The surface covered by the binder lay across helices and adjoining loops of a helix-turn-helix domain-containing protein from Carnobacterium, where aromatic and aliphatic side chains sit among basic ones. The binder was a 118-residue nanobody. All structures and outcomes here were predicted by computation, and none was tested experimentally.

Target sequence: MQQVAEWKTVKEVAAHFKVSTKTIYRWTNDRNNPLPNDRKDSIIRIDLIEADNWFKNKSLAGGKVNK

Starting nanobody: QVKLEESGGGLVQAGGSLRLSCAASGSLSEFMAVGWFRQAPGKEREFVADIMINIDKTYYADSVKGRFTIYRDNYKNTVYLQMNSLKPEDTAVYYCNAMDLDTLERYWGQGTQVTVSS

Co-folded model of the target and the binder:
Amino acid sequence: MQQVAEWKTVKEVAAHFKVSTKTIYRWTNDRNNPLPNDRKDSIIRIDLIEADNWFKNKSLAGGKVNK
Amino acid sequence: QVKLEESGGGLVQAGGSLRLSCAASGSLSEFMAVGWFRQAPGKEREFVADIMINIDKTYYADSVKGRFTIYRDNYKNTVYLQMNSLKPEDTAVYYCNAMDLDTLERYWGQGTQVTVSS
């Protein structure tokens, strides 16, 4: 599998997962396992590849499914 | 308060099929994921399958791939697990589990027994 970083805004990630931007902000602020993001000042950038992996790990299997 | 009600369990001969249902008290769109775990006597609860509701993506444990199919009915707010080619080692209590979309909290049903006789 060829993986290339796909830097996205909160709005673009919300559209990708078909959720609200409020939901994406909640995920980035989760106290236990936040959605990975790169934050500088008020700007949030999210690598969509990391976000997809994070989302997959939030499947009910969590981290217990062997890769 | 989220309520999950499992049904469809029972006794079946090896090679047979069953369909489990997990009916949610609210809309499925409230969940990030809904799925199934199982626990055999003396063993730890293990993942079986789930569906990531918003993107309609499914995941399966290796032990059930090709035999079990998870899918949903949004009108009935229900997630189904079609279990084919059942083996005695599939004998367990099957639990529905759902993760809230926003809080990521997990909710469990009370379980339904599946017994596969040889």

Numbering runs sequentially along each chain rather than by an antibody scheme. Residues belong to the binder unless assigned to the target.

## Candidate 1

The Asp50 to Tyr variant was predicted to bind more weakly than the running best, then the starting design. In CDR2, Asp50 had touched target Leu60 and hydrogen-bonded to its backbone. The variant could not be placed reliably, perhaps because the ring was too bulky.

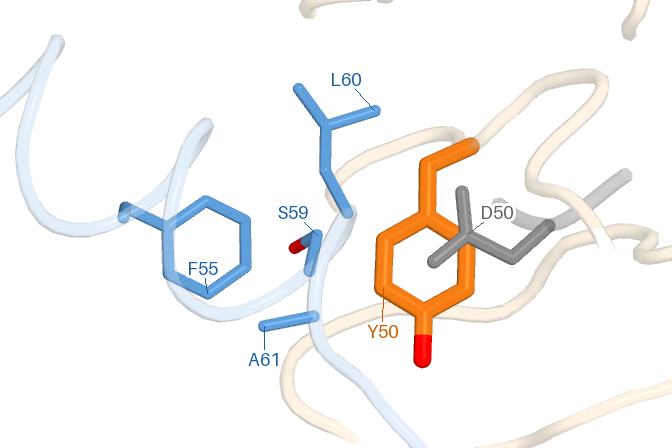
Asp50 to Tyr near target Phe55, Ser59, Leu60 and Ala61, with the old side chain gray, the new one orange and target residues blue. Dashes in these pictures mark polar contacts in a single prediction; the text goes by what most predictions agree on, which may be fewer bonds.

## Candidate 2

With Glu30 to Asp introduced, predicted affinity held about steady. Neither acid made lasting contact with the target from this CDR1 position, and the running best stood.

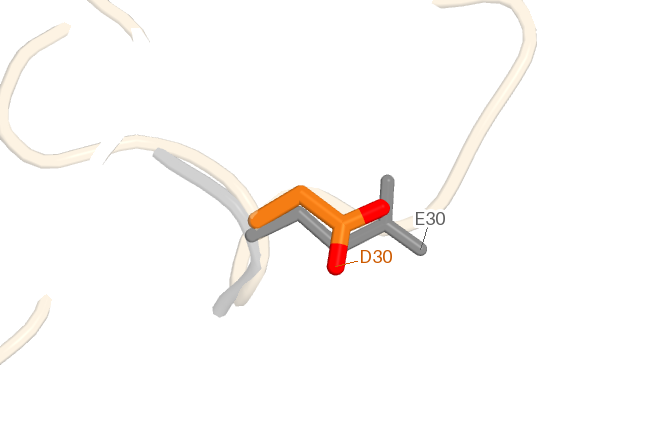
Glu30 to Asp, with no target residue close enough to draw.

## Candidate 3

Carrying Asn54 to Trp and Leu101 to Val, the binder was expected to attach less firmly. Asn54 in CDR2 had hydrogen-bonded to the backbone of target Lys18. Leu101 in CDR3 had met target Val19 and bonded through its backbone to target Trp27. No dependable pose emerged, and either substitution could have been responsible.

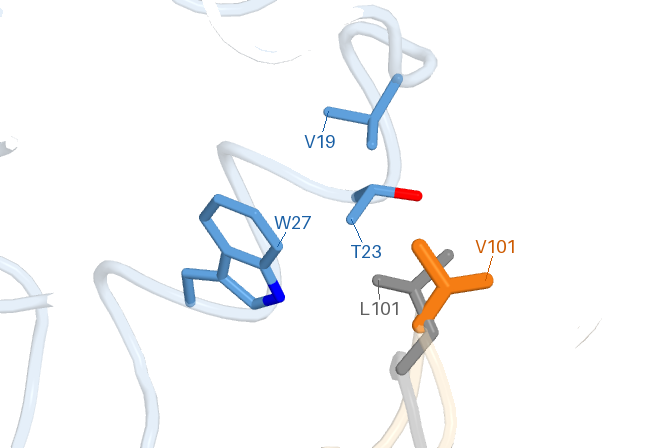
Leu101 to Val near target Val19, Thr23 and Trp27.

## Candidate 4

Met99 to Glu was a predicted setback. This CDR3 methionine had rested against target Lys58 and Leu60, and the variant's placement was uncertain. Despite the nearby lysine, the site probably suited a nonpolar chain better than a carboxylate.

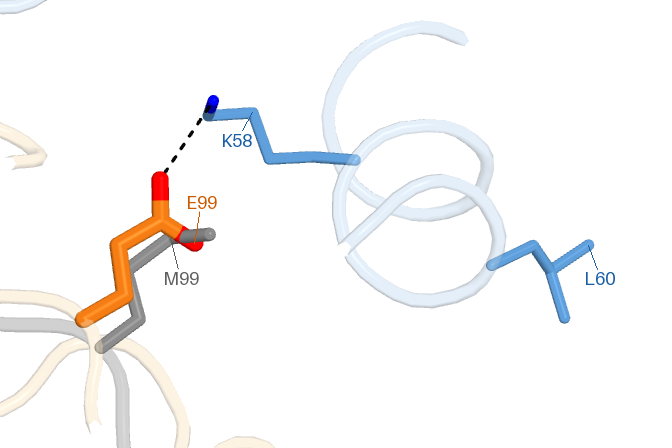
Met99 to Glu near target Lys58 and Leu60.

## Candidate 5

The computed outcome for Leu104 to Val was a loss against the running best. Leu104 in CDR3 had leaned on target Trp54 and Lys58. Valine gave no trustworthy pose, plausibly because it was too short to reach them.

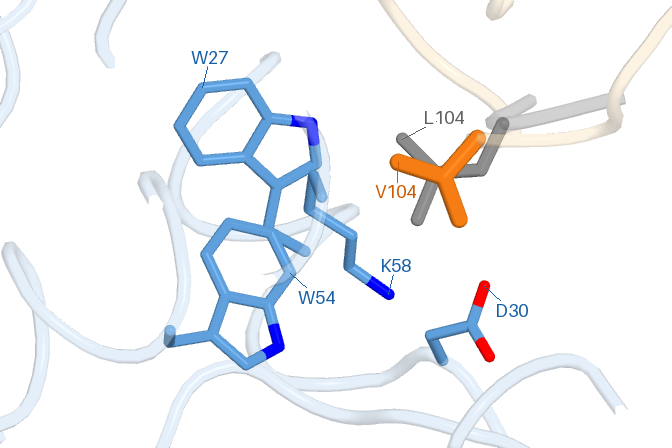
Leu104 to Val near target Trp27, Asp30, Trp54 and Lys58.

## Candidate 6

Met52 to Val with Asn97 to Trp diminished predicted binding. Met52 in CDR2 had contacted target Phe55 and Ser59, and Asn97 in CDR3 target Leu60. The modelled complex was unreliable, and lost reach at one site could not be separated from crowding at the other.

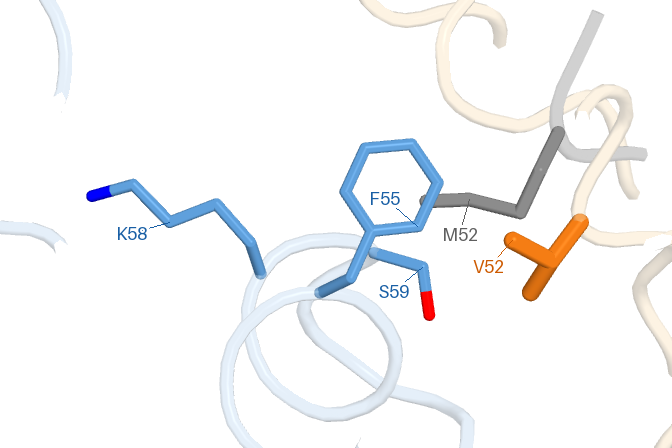
Met52 to Val near target Phe55, Lys58 and Ser59.

## Candidate 7

The Asp102 to Tyr variant was predicted to bind more strongly, and became the running best. In CDR3, Asp102 had hydrogen-bonded to target Thr23 and touched target Arg26. Tyrosine gave up that bond but lay against the target's Lys22, Thr23 and Arg26, while Thr103 gained a backbone hydrogen bond to that arginine. A broad ring along long basic side chains seemed to be worth more than a complementary charge.

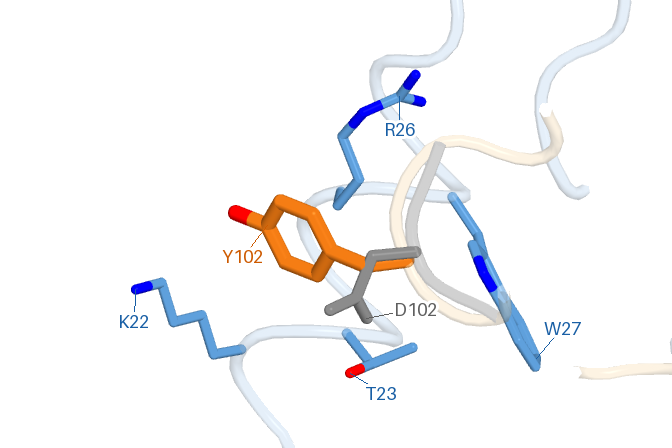
Asp102 to Tyr near target Lys22, Thr23, Arg26 and Trp27.

## Candidate 8

With Met52 to Gln and Arg106 to Tyr introduced, computed affinity barely moved, and neither was kept. Gln52 stayed against target Phe55 and hydrogen-bonded to its backbone, but lost target Ser59. In CDR3, Tyr106 settled against target Leu60, which arginine had only brushed, and Asn54 gained a bond to the backbone of target Phe17. Gains and losses may have cancelled.

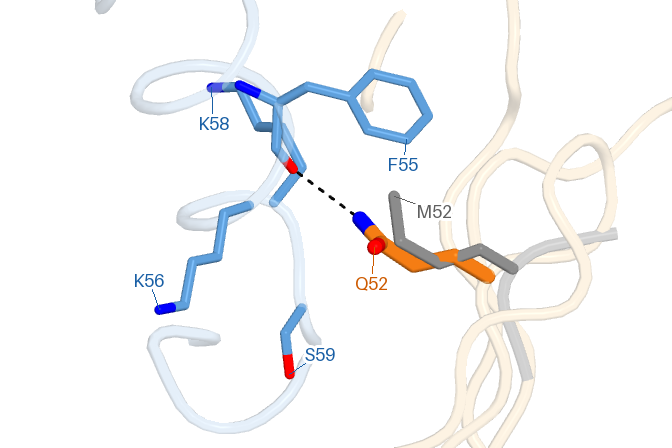
Met52 to Gln near target Phe55, Lys56, Lys58 and Ser59.

## Candidate 9

Carrying Tyr102 to Thr, the binder was expected to hold less firmly. Threonine still met target Thr23 and Arg26 but fell short of target Lys22. Although Asp50 picked up target Ser59, Thr103 lost its backbone bond and Leu104 lost target Trp27, suggesting that the ring helped seat the surrounding loop.

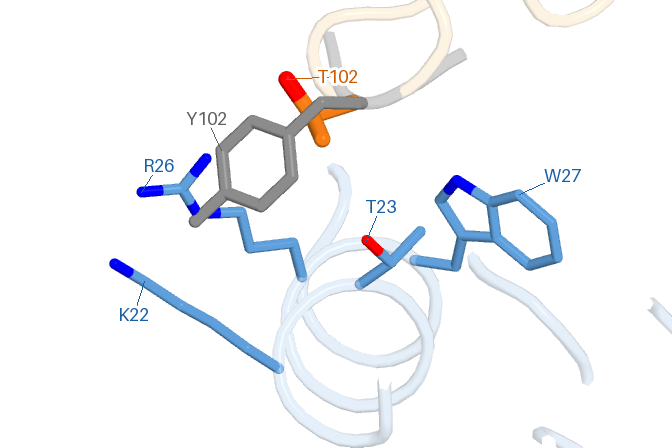
Tyr102 to Thr near target Lys22, Thr23, Arg26 and Trp27.

## Candidate 10

Phe31 to Leu was a neutral change in the predictions and was not retained. Neither side chain at this CDR1 position engaged the target consistently.

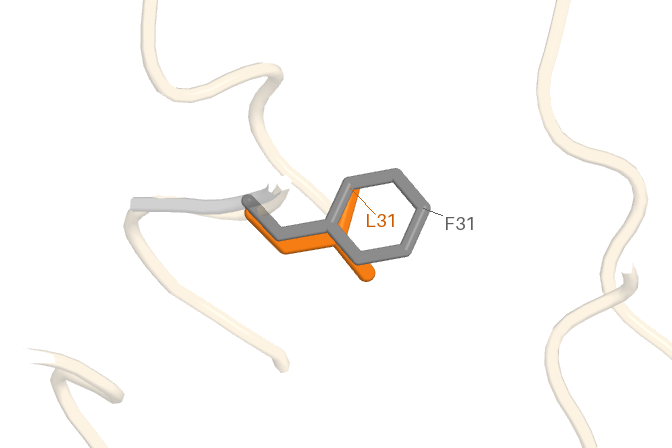
Phe31 to Leu, with no target residue in drawing range.

## Candidate 11

The predicted outcome for Leu104 to Arg was a large loss. In the running best, leucine nestled among target Trp27, Asp30, Trp54 and Lys58, whereas the variant found no credible pose. Even with an aspartate nearby, a long charged chain probably fitted poorly between the tryptophans.

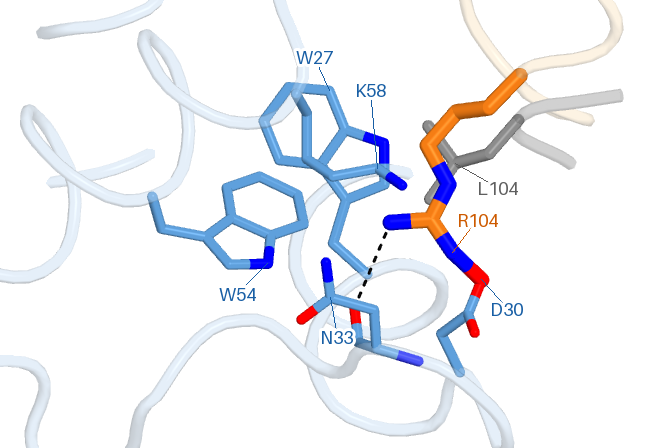
Leu104 to Arg near target Trp27, Asp30, Asn33, Trp54 and Lys58.

## Candidate 12

Asp50 to Thr enhanced modelled binding and was carried forward alongside Tyr102. Both old and new side chains only grazed target Ser59 and Leu60. Elsewhere, Phe37 gained target Gly62, Met52 target Lys56 and Ile55 target Lys18, while Tyr59 lost target Ser59. Given the earlier tyrosine result at position 50, a small uncharged residue may have let the surfaces settle together.

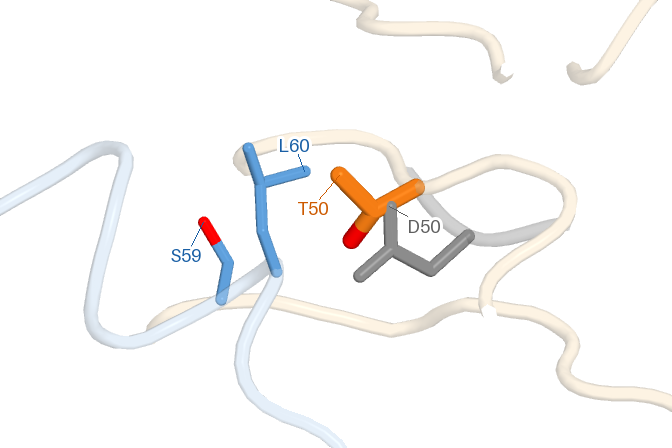
Asp50 to Thr near target Ser59 and Leu60.

## Candidate 13

The Met32 to Asp variant was predicted to bind far more weakly than the running best. This CDR1 methionine had lain against target Phe55 and Lys58. The variant's position was poorly defined, consistent with the cost of burying a short acid against an aromatic surface.

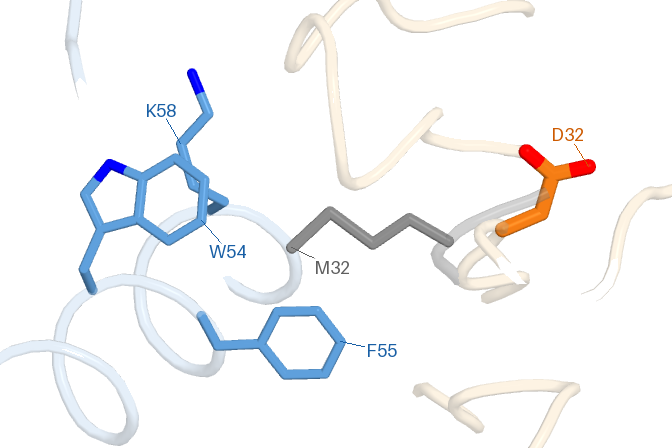
Met32 to Asp, laid onto the earlier design's pose, near target Trp54, Phe55 and Lys58.

## Candidate 14

With Leu101 to Asn and Thr103 to Tyr introduced, predicted affinity fell sharply. Asn101 kept the backbone bond to target Trp27 but lost leucine's nonpolar contacts with that ring and target Val19. Tyr103 only skimmed target Arg26, without threonine's backbone bond. Met32 and Met52 also shed contacts, while Arg106 gained a bond to the backbone of target Ser59. Neither substitution could be blamed alone.

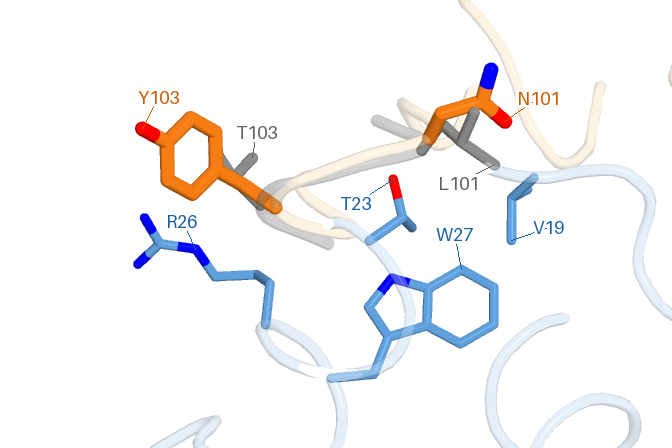
Leu101 to Asn and Thr103 to Tyr near target Val19, Thr23, Arg26 and Trp27.

## Candidate 15

Carrying Tyr102 to Asp, the binder was expected to attach much less firmly. The original aspartate recovered its hydrogen bond to target Thr23 and still touched target Arg26, but contact with target Lys22 and the Thr103 backbone bond disappeared. This mirrored candidate 7, now with Thr50 present.

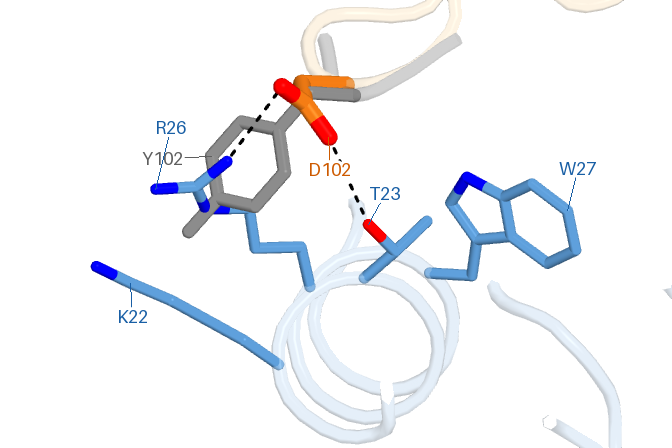
Tyr102 to Asp near target Lys22, Thr23, Arg26 and Trp27.

## Candidate 16

Thr103 to Asp was a major predicted setback. The backbone bond to target Arg26 vanished, and the new acid lay at the edge of target Asp30, where like charges may have repelled. Tyr102 also lost target Lys22, Met52 target Ser59 and Ile55 target Phe55.

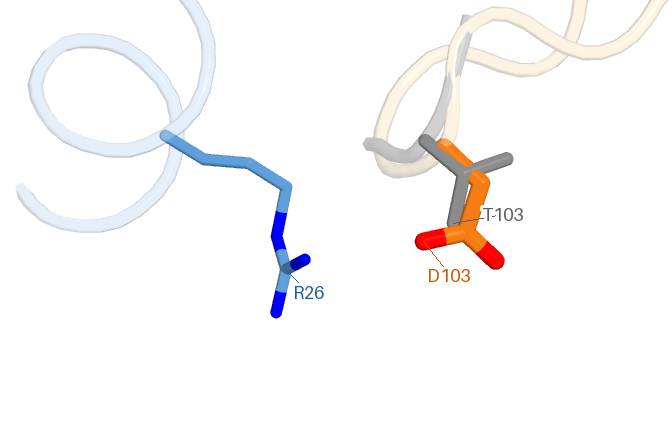
Thr103 to Asp near target Arg26.

## Candidate 17

The computed outcome for Tyr59 to Leu with Arg106 to Lys was a gain, and both joined the running best. In CDR2, Leu59 kept tyrosine's contacts with target Lys56 and Leu60. Lys106 gave up arginine's bonds to the backbone of target Lys58 and Ala61, and Ile55 lost target Lys18. However, framework Arg45 and Phe47 formed backbone-to-backbone hydrogen bonds with target Lys64, and Glu46 bonded to target Asn66. The benefit probably came from this pairing, though neither substitution was tried alone.

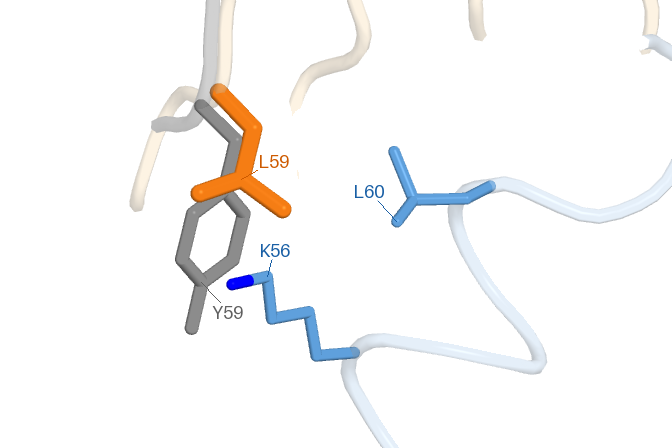
Tyr59 to Leu near target Lys56 and Leu60.

## Candidate 18

Phe31 to Leu, made on the updated running best, greatly diminished predicted binding and was dropped. As in candidate 10, neither side chain held a steady target contact. Lys106 drew closer to target Ala61, but Phe37 lost that residue and Arg45 lost its bonds to target Gly62 and Lys64. Local contacts did not explain why a previously neutral substitution now cost so much.

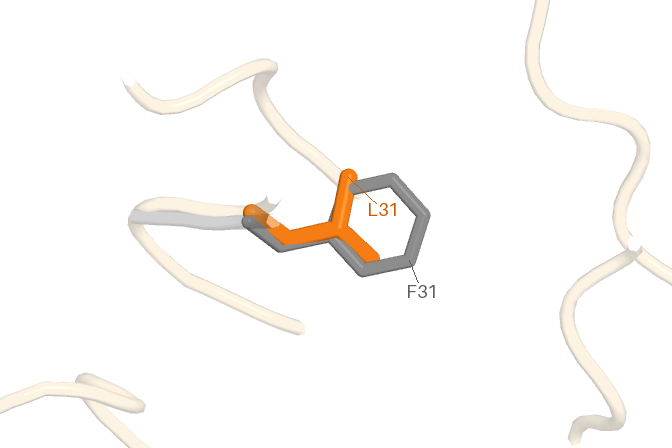
Phe31 to Leu, with no target residue near enough to show.

## The design and its target

The best design overall was candidate 17, combining Asp50 to Thr, Tyr59 to Leu, Asp102 to Tyr and Arg106 to Lys. It was predicted to bind far better than the start, with moderate confidence in its interface.

Final sequence: QVKLEESGGGLVQAGGSLRLSCAASGSLSEFMAVGWFRQAPGKEREFVATIMINIDKTLYADSVKGRFTIYRDNYKNTVYLQMNSLKPEDTAVYYCNAMDLYTLEKYWGQGTQVTVSS

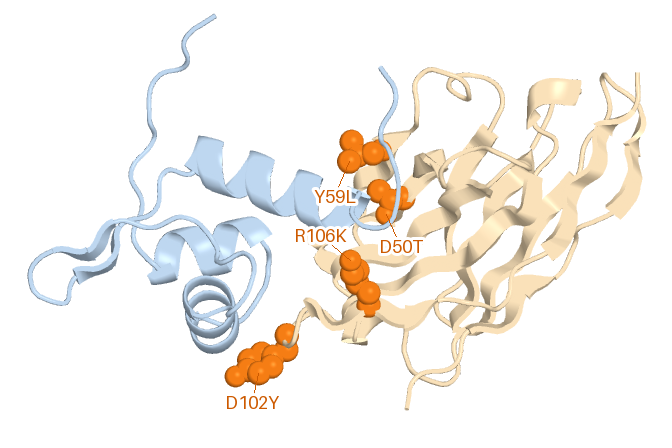
The final complex, with the target pale blue, the binder pale orange and side chains differing from the start as orange spheres.

The predictions favored nonpolar side chains with enough reach to cover the target's Trp27, Trp54, Phe55 and Lys58, supplied by Met32, Met99 and Leu104. Against the target's Lys22, Thr23 and Arg26, they preferred tyrosine at 102, with Thr103 beside it making a backbone bond. Leu101 covered target Val19 and Trp27, and Met52 and Ile55 met target Phe55, though their individual contributions were not isolated.

Near target Ser59 and Leu60, the models favored small, uncharged threonine at 50. They also favored Leu59 and Lys106 as a pair, with framework residues 45 to 47 bonding along the target loop at Lys64 and Asn66.

The predictions argued against acids at 32, 99, 102 and 103 despite the target's many basic residues, against valine or arginine at 104, and against tyrosine at 50. They also favored keeping Phe31 in the final design, even though it made no steady contact with the target.